Student: What surface does this binder cover on its target, a DUF433 domain-containing protein from the Terrabacteria group?

Target: MKLPEAPELVREIVGEHPYDYYPLGQFVVIAPGVCGGRPTFKYTRLEVSAVLSLLSEGRSIDEVAAAYAMSNLRQEAIREALRLADEALTHPRLND

Starting binder: MKESFFNFDNERFFLYYLELLFAFFGDAGADIREEIDKAKAGKLSKKELIKLRRKFKRAFRRMERRLANTDDPDLKDFIKKMRKRLSQ

The two are predicted to dock like this:
């Protein structure tokens, strides 16, 4: 099974402003001009790496979602981030 | 910003997946994050990828011990999958 190719750019209008992004999943995106193009949760400036770092320190998904409730971070978005990280290990460049 | 050309290709896509992976395995003092930032600035060679995979295994072992007593079923499942993949 091969990893998907790079997604196509999606453009939405959010509050009269363009919001361009490359979807990595339903919740995780790469939006040019947002956080240096690093992965963020859609419609936020919250970097996925910050959330994953808290999990790696021993916090549960429930605790992390509560910590970012102001950003409307949902547990299913955190689960998607974990899935994407797991899928990264199947990339051909890491397995050759 | 509108005048910037963002060239998003499969190599950059791979590097962002790599960032997600290393963020999860990194400690608070994230040496591995610096390696990924260097990789995003330039192309990783095969030798560098092998070194990175060895750093993955070490980081995973530390995180696995740190999370040995987690009750979170999603984290348990993630660790189980990662252990299997890294045993290859």
């Amino acid at each position: 099974m091969k990893l998907p190719e790079a997604p196509e750019l999606v453009r939405e209008i959010v509050g009269e402003h363009p919001y361009d992004y490359y979807p990595l999943g339903q919740f995780v995106v790469i939006a040019p001009g947002v956080c240096g193009g690093r992965p963020t949760f859609k419609y936020t400036r919250l970097e996925v790496s910050a959330v994953l770092s808290l999990l790696s320190e021993g916090r549960s998904i429930d605790e992390v979602a509560a910590a970012y409730a102001m950003s409307n971070l949902r547990q299913e978005a955190i689960r998607e981030a974990l899935r994407l990280a797991d899928e990264a290990l199947t990339h051909p460049r890491l397995n050759d | 910003m509108k005048e910037s050309f963002f060239n998003f290709d499969n190599e950059r896509f791979f590097l962002y997946y790599l960032e997600l992976l290393f963020a999860f395995f990194g400690d608070a003092g994230a040496d591995i994050r610096e390696e990924i930032d260097k990789a995003k600035a330039g192309k990783l060679s095969k030798k560098e990828l092998i070194k990175l995979r060895r750093k993955f295994k070490r980081a995973f072992r530390r995180m696995e011990r740190r999370l040995a007593n987690t009750d979170d079923p999603d984290l348990k499942d993630f660790i189980k999958k990662m252990r299997k993949r890294l045993s290859q």

Tutor: A largely nonpolar helical face, including target L52, L82, L84, A88 and L89, bordered by loops and charged residues such as R38, R79 and D86. Every structure and outcome here comes from computational prediction, not from an assay.

Student: The first trial mutates the binder with F14->L and E19->W. In helix 1, F14 contacts target H91, R93 and L94, and E19 contacts R38 near the like-charged E47. How does the predicted interaction change?

Tutor: It is greatly diminished, and the variant cannot be placed reliably. Losing the ring or adding a bulky tryptophan could be responsible.

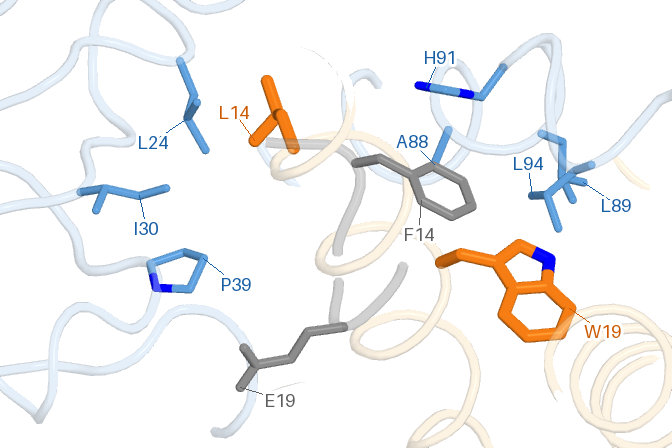
F14->L and E19->W laid onto the earlier pose near target P39, H91 and L94, with old side chains gray, new ones orange and target residues blue. These views use one predicted model apiece and draw its polar contacts as dashes; the text counts only contacts that most of the models share.

Student: D74, in helix 4, touches target I61 and forms a salt bridge with R79. Briefly, D74->E and predicted binding?

Tutor: Impairs it. Both contacts survive, but binder R66 loses its hydrogen bond to target S56, and binder F8 leaves target Y22. The longer side chain may nudge the binder.

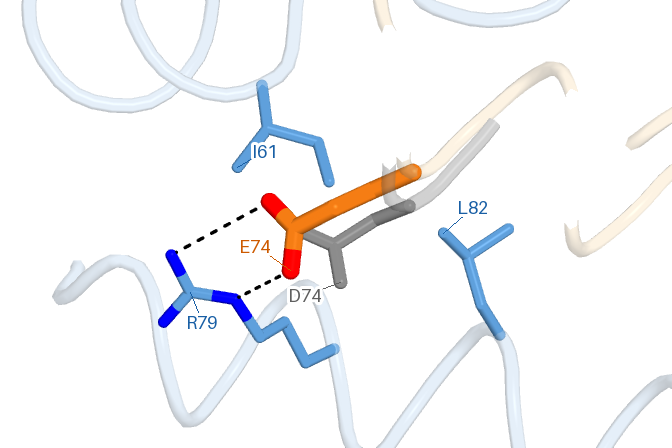
D74->E with target I61, R79 and L82.

Student: Next are F6->K, L20->Y and L75->Q. Loop residue F6 grazes target Y22, L20 in helix 1 nestles among P39, V48, L52 and L84, and L75 in helix 4 meets L82. Would this variant beat the running best?

Tutor: Probably not; it is predicted to fall short, with an uncertain pose. Tyrosine may crowd its pocket, though all three changes add polarity.

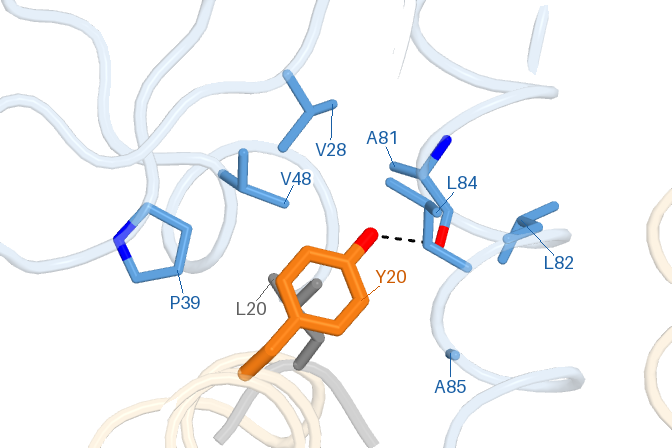
L20->Y with target P39, V48 and L84.

Student: Loop residue F8 rests against target P7, Y22 and I30. Does F8->M reduce predicted binding?

Tutor: No, binding holds. Methionine makes no lasting contact, while binder L67 gains one with target S56. That loop's packing seems dispensable here.

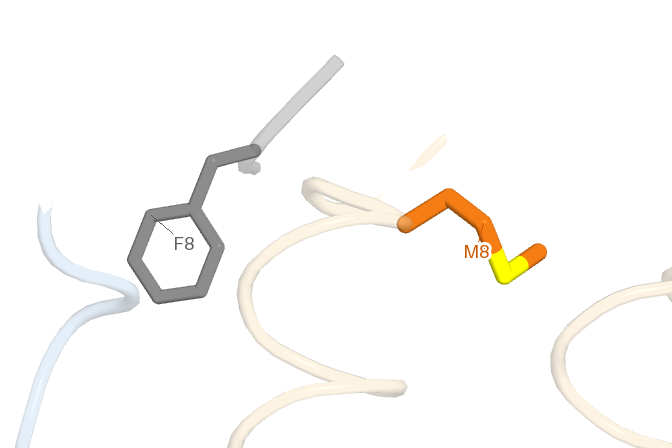
F8->M, with the old binder laid onto the new pose and no target residue close enough to draw.

Student: Y17, in helix 1, lies on target L84 and A88; loop residue G29 has no stable contact. Will Y17->Q with G29->D engage the target more strongly?

Tutor: Yes, more strongly by prediction, making this the running best. Q17 keeps both contacts and hydrogen-bonds to target E87 and the L84 backbone. That plausibly explains the gain, although D29, still off the interface, may contribute.

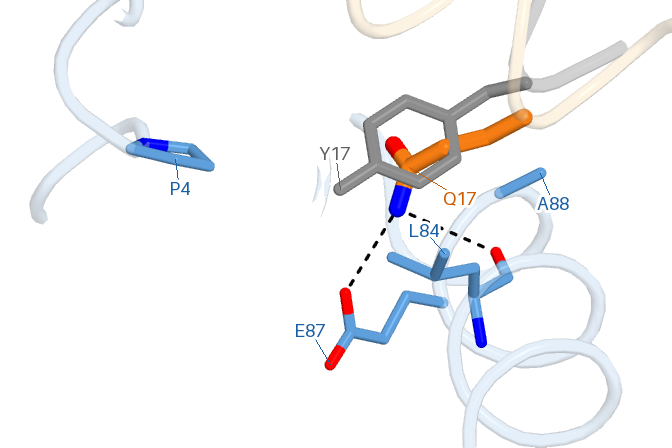
Y17->Q with target L84, E87 and A88.

Student: F14 sits against target H91, R93 and L94. How does F14->E alter the modelled interaction?

Tutor: It is sharply diminished, with no dependable pose. A carboxylate probably cannot replace the ring's broad packing, even beside an arginine.

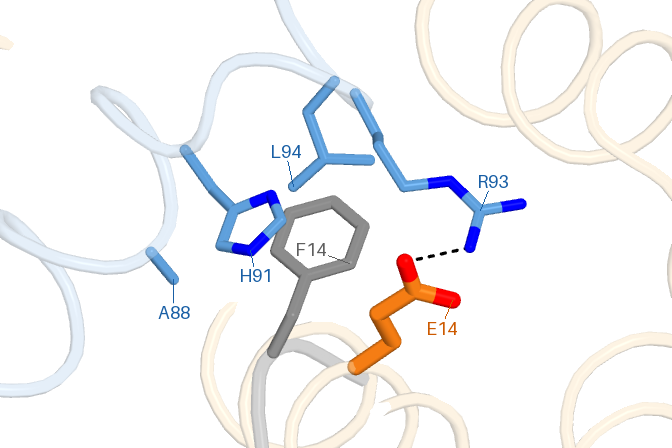
F14->E with target A88, H91, R93 and L94.

Student: Binder L75 now touches target L55. What about L75->R and predicted binding?

Tutor: Impairs it severely, and the placement becomes uncertain. A long, charged side chain likely suits this nonpolar contact poorly.

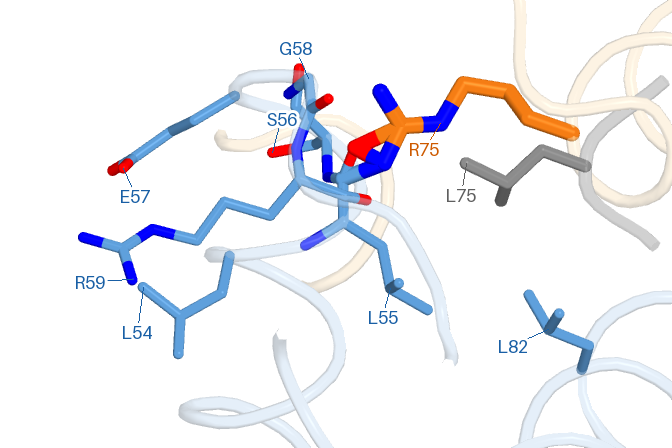
L75->R with target L55, S56 and L82.

Student: Take E3->V, E11->D and R85->I. Loop residue E3 has no regular partner, E11 in helix 1 pairs with target R93, and R85 in helix 4 bridges to D86 while touching L89 and T90. If built, would this outdo the running best?

Tutor: Probably not; it is expected to fall far short. D11 keeps its salt bridge, but I85 retains only target L89. Losing the arginine is a plausible cause, though binder K81 takes up a bridge to target D86 and no mutation is isolated.

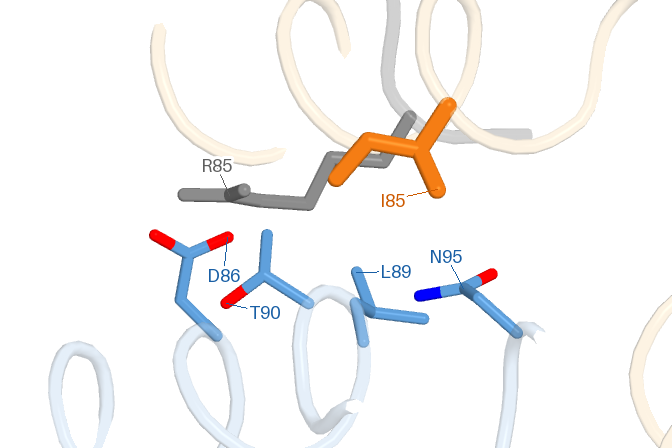
R85->I with target D86, L89 and T90.

Student: Loop residue D9 brushes target A6, L21 in helix 1 contacts A85 and L89, and M82 in helix 4 contacts L89. Do D9->L, L21->F and M82->L reduce predicted binding?

Tutor: Yes, drastically, leaving no trustworthy pose. Phenylalanine may be too large against the target helix, but the others could share the blame.

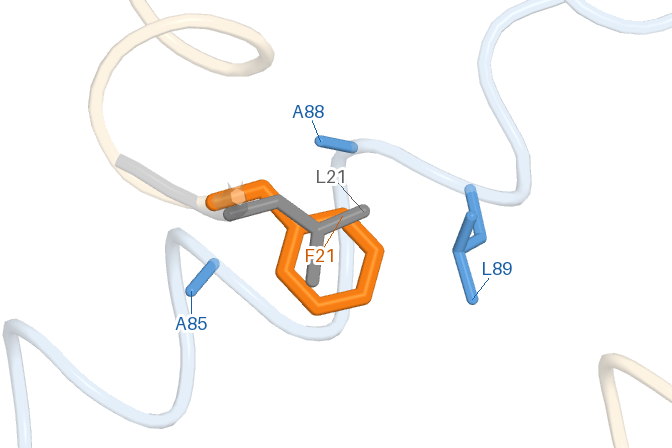
L21->F with target A85, A88 and L89.

Student: F78, in helix 4, leans on target L82 and D86. Will F78->W strengthen predicted binding?

Tutor: No, it is about as strong, so F78 stays. Tryptophan adds hydrogen bonds to target D86 and the L82 backbone, but losses elsewhere, including binder L75 against target L55, may offset them.

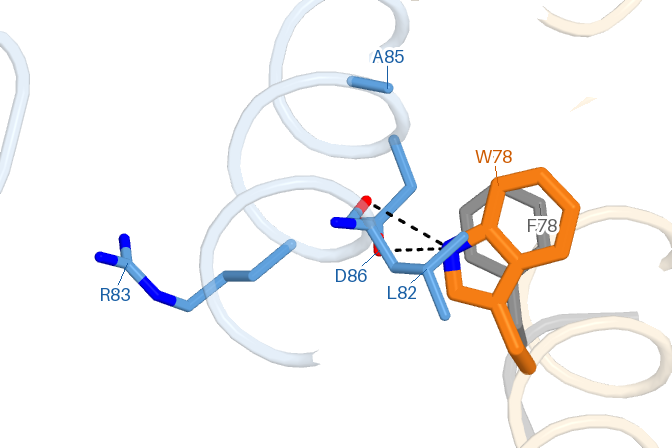
F78->W with target L82, R83 and D86.

Student: D74 still contacts target I61 and R79. With Q17 and D29 present, how does D74->E alter the predicted interaction?

Tutor: It is enhanced, and E74 joins the running best. Its partners are unchanged, while binder F78 gains target R83 and some hydrogen bonds elsewhere disappear. The local contacts don't explain the reversal; the effect apparently depends on the surrounding design.

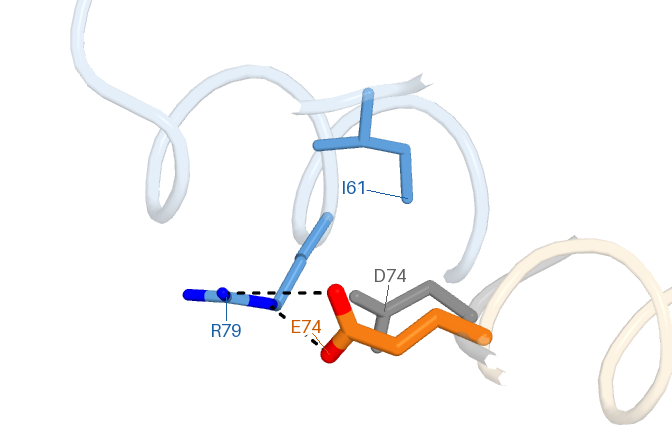
D74->E with target I61 and R79.

Student: Binder F14 contacts target A88, H91, R93 and L94, while binder F78 contacts L82 and R83. What do F14->Y and F78->L mean for predicted binding?

Tutor: Essentially no effect, so neither is kept. Y14 trades target R93 and L94 for L3 and P4, and L78 contacts L82 and D86. Keeping a ring at 14 may be what matters.

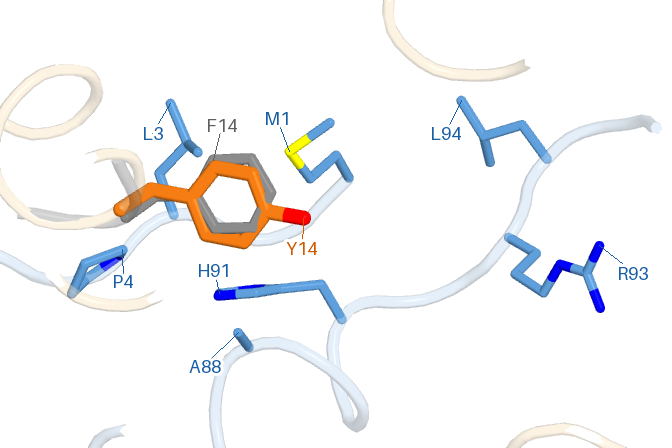
F14->Y with target L3, P4, A88 and H91.

Student: Consider L49->A, F56->L and E74->K. In helix 3, L49 touches target R93 and F56 has no steady partner; E74 contacts I61 and bridges to R79. Would this beat the running best?

Tutor: Probably not; they are predicted to be even, so nothing carries forward. A49 only skims the target, L56 reaches target L94, and K74 faces the like-charged R79. That salt bridge seems nonessential, unless the other changes compensate.

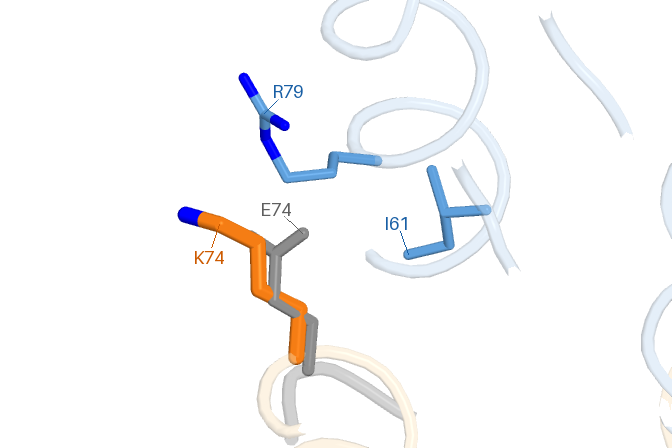
E74->K with target I61 and R79.

Student: In helix 1, L20 fills its pocket around target V48, L21 meets A85 and L89, and F24 covers L52, L55 and L82. Do L20->I, L21->M and F24->H reduce predicted binding?

Tutor: Yes, heavily, and no convincing pose emerges. Reshaping these side chains and adding a polar histidine probably disrupts the nonpolar core, though no single culprit stands out.

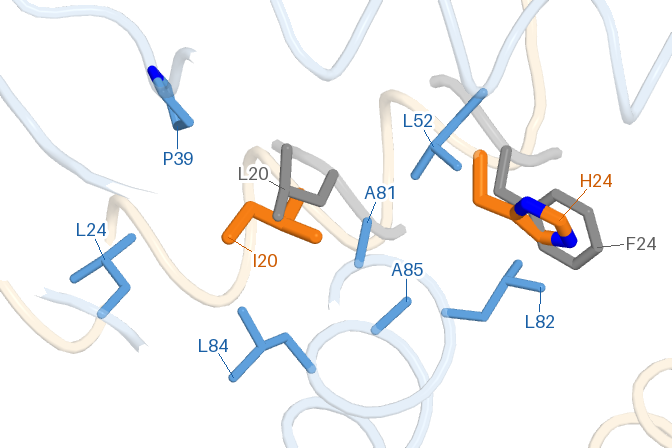
L20->I and F24->H with target P39, L52, L82 and L84.

Student: In helix 1, Y16 contacts target I30 and P39, and L18 grazes A88; F56 has no stable contact. Will Y16->D, L18->Q and F56->A give stronger engagement?

Tutor: Yes, stronger in the prediction, so all three enter the running best. D16 keeps target P39, Q18 hydrogen-bonds to the A88 backbone, and A56 stays off the interface. Binder F6 now packs against target Y22 and I30, perhaps using room the tyrosine vacated. The credit cannot be divided.

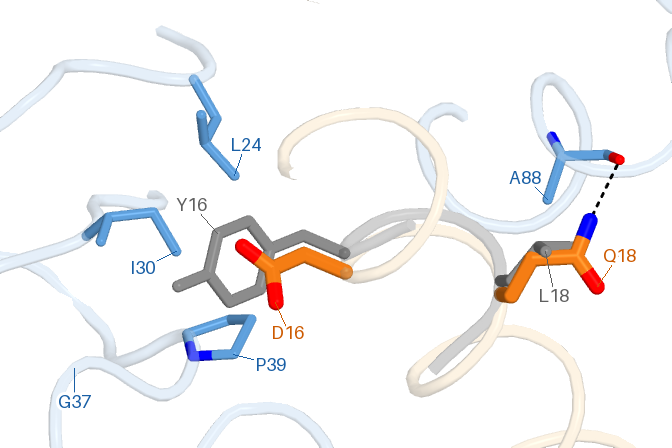
Y16->D and L18->Q with target I30, P39 and A88.

Student: Given binder Q18's hydrogen bond to target A88, how does Q18->Y alter the predicted interaction?

Tutor: It is greatly diminished. Tyrosine hardly reaches A88, the pose shifts, and binder F6 loses target Y22 and P32. The ring probably fits poorly where leucine and glutamine were accommodated.

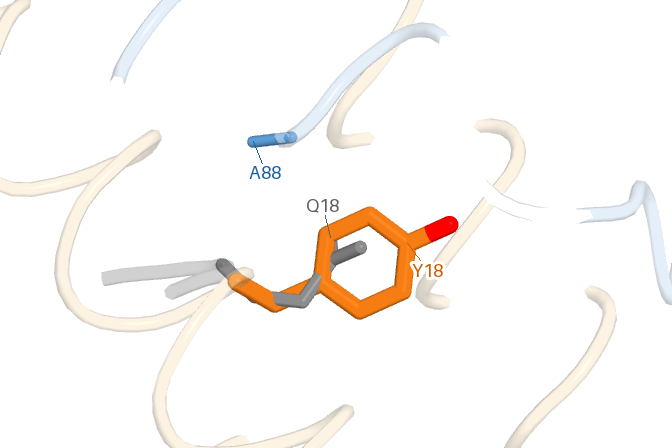
Q18->Y beside target A88, with the old binder laid onto the new pose.

Student: Which design comes out best?

Tutor: The one carrying Y16->D, Y17->Q, L18->Q, G29->D, F56->A and D74->E. It is predicted to bind far better than the start, with a confidently modelled interface.

Its sequence: MKESFFNFDNERFFLDQQELLFAFFGDADADIREEIDKAKAGKLSKKELIKLRRKAKRAFRRMERRLANTDDPELKDFIKKMRKRLSQ

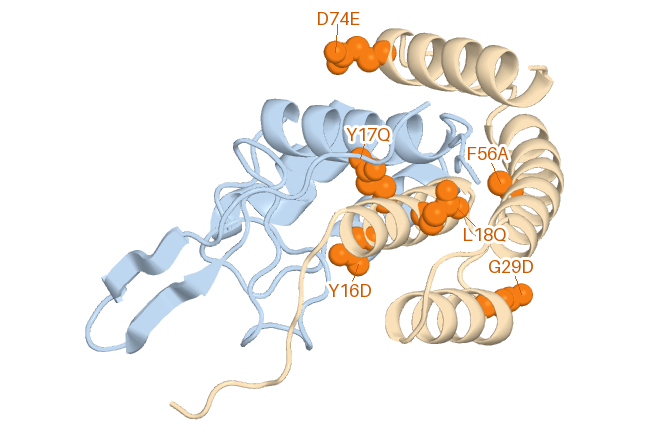
The whole final complex, with the target pale blue, the binder pale orange and side chains that differ from the start as orange spheres.

Student: What does this target want from a binder?

Tutor: The predictions favor an aromatic ring at binder position 14 and leucine at 75, against target L55. They favor keeping binder L20, L21 and F24 on the nonpolar face and R85 beside target D86, although those changed only in combinations. Glutamines at 17 and 18, also introduced with other mutations, appear to suit the polar groups of target L84, E87 and A88. Positions 8 and 78 tolerate other nonpolar side chains, while glutamate at 74 helps only in context. The predictions argue against glutamate at 14, arginine at 75, tyrosine at 18 and, less certainly, larger rings at 20 or 21.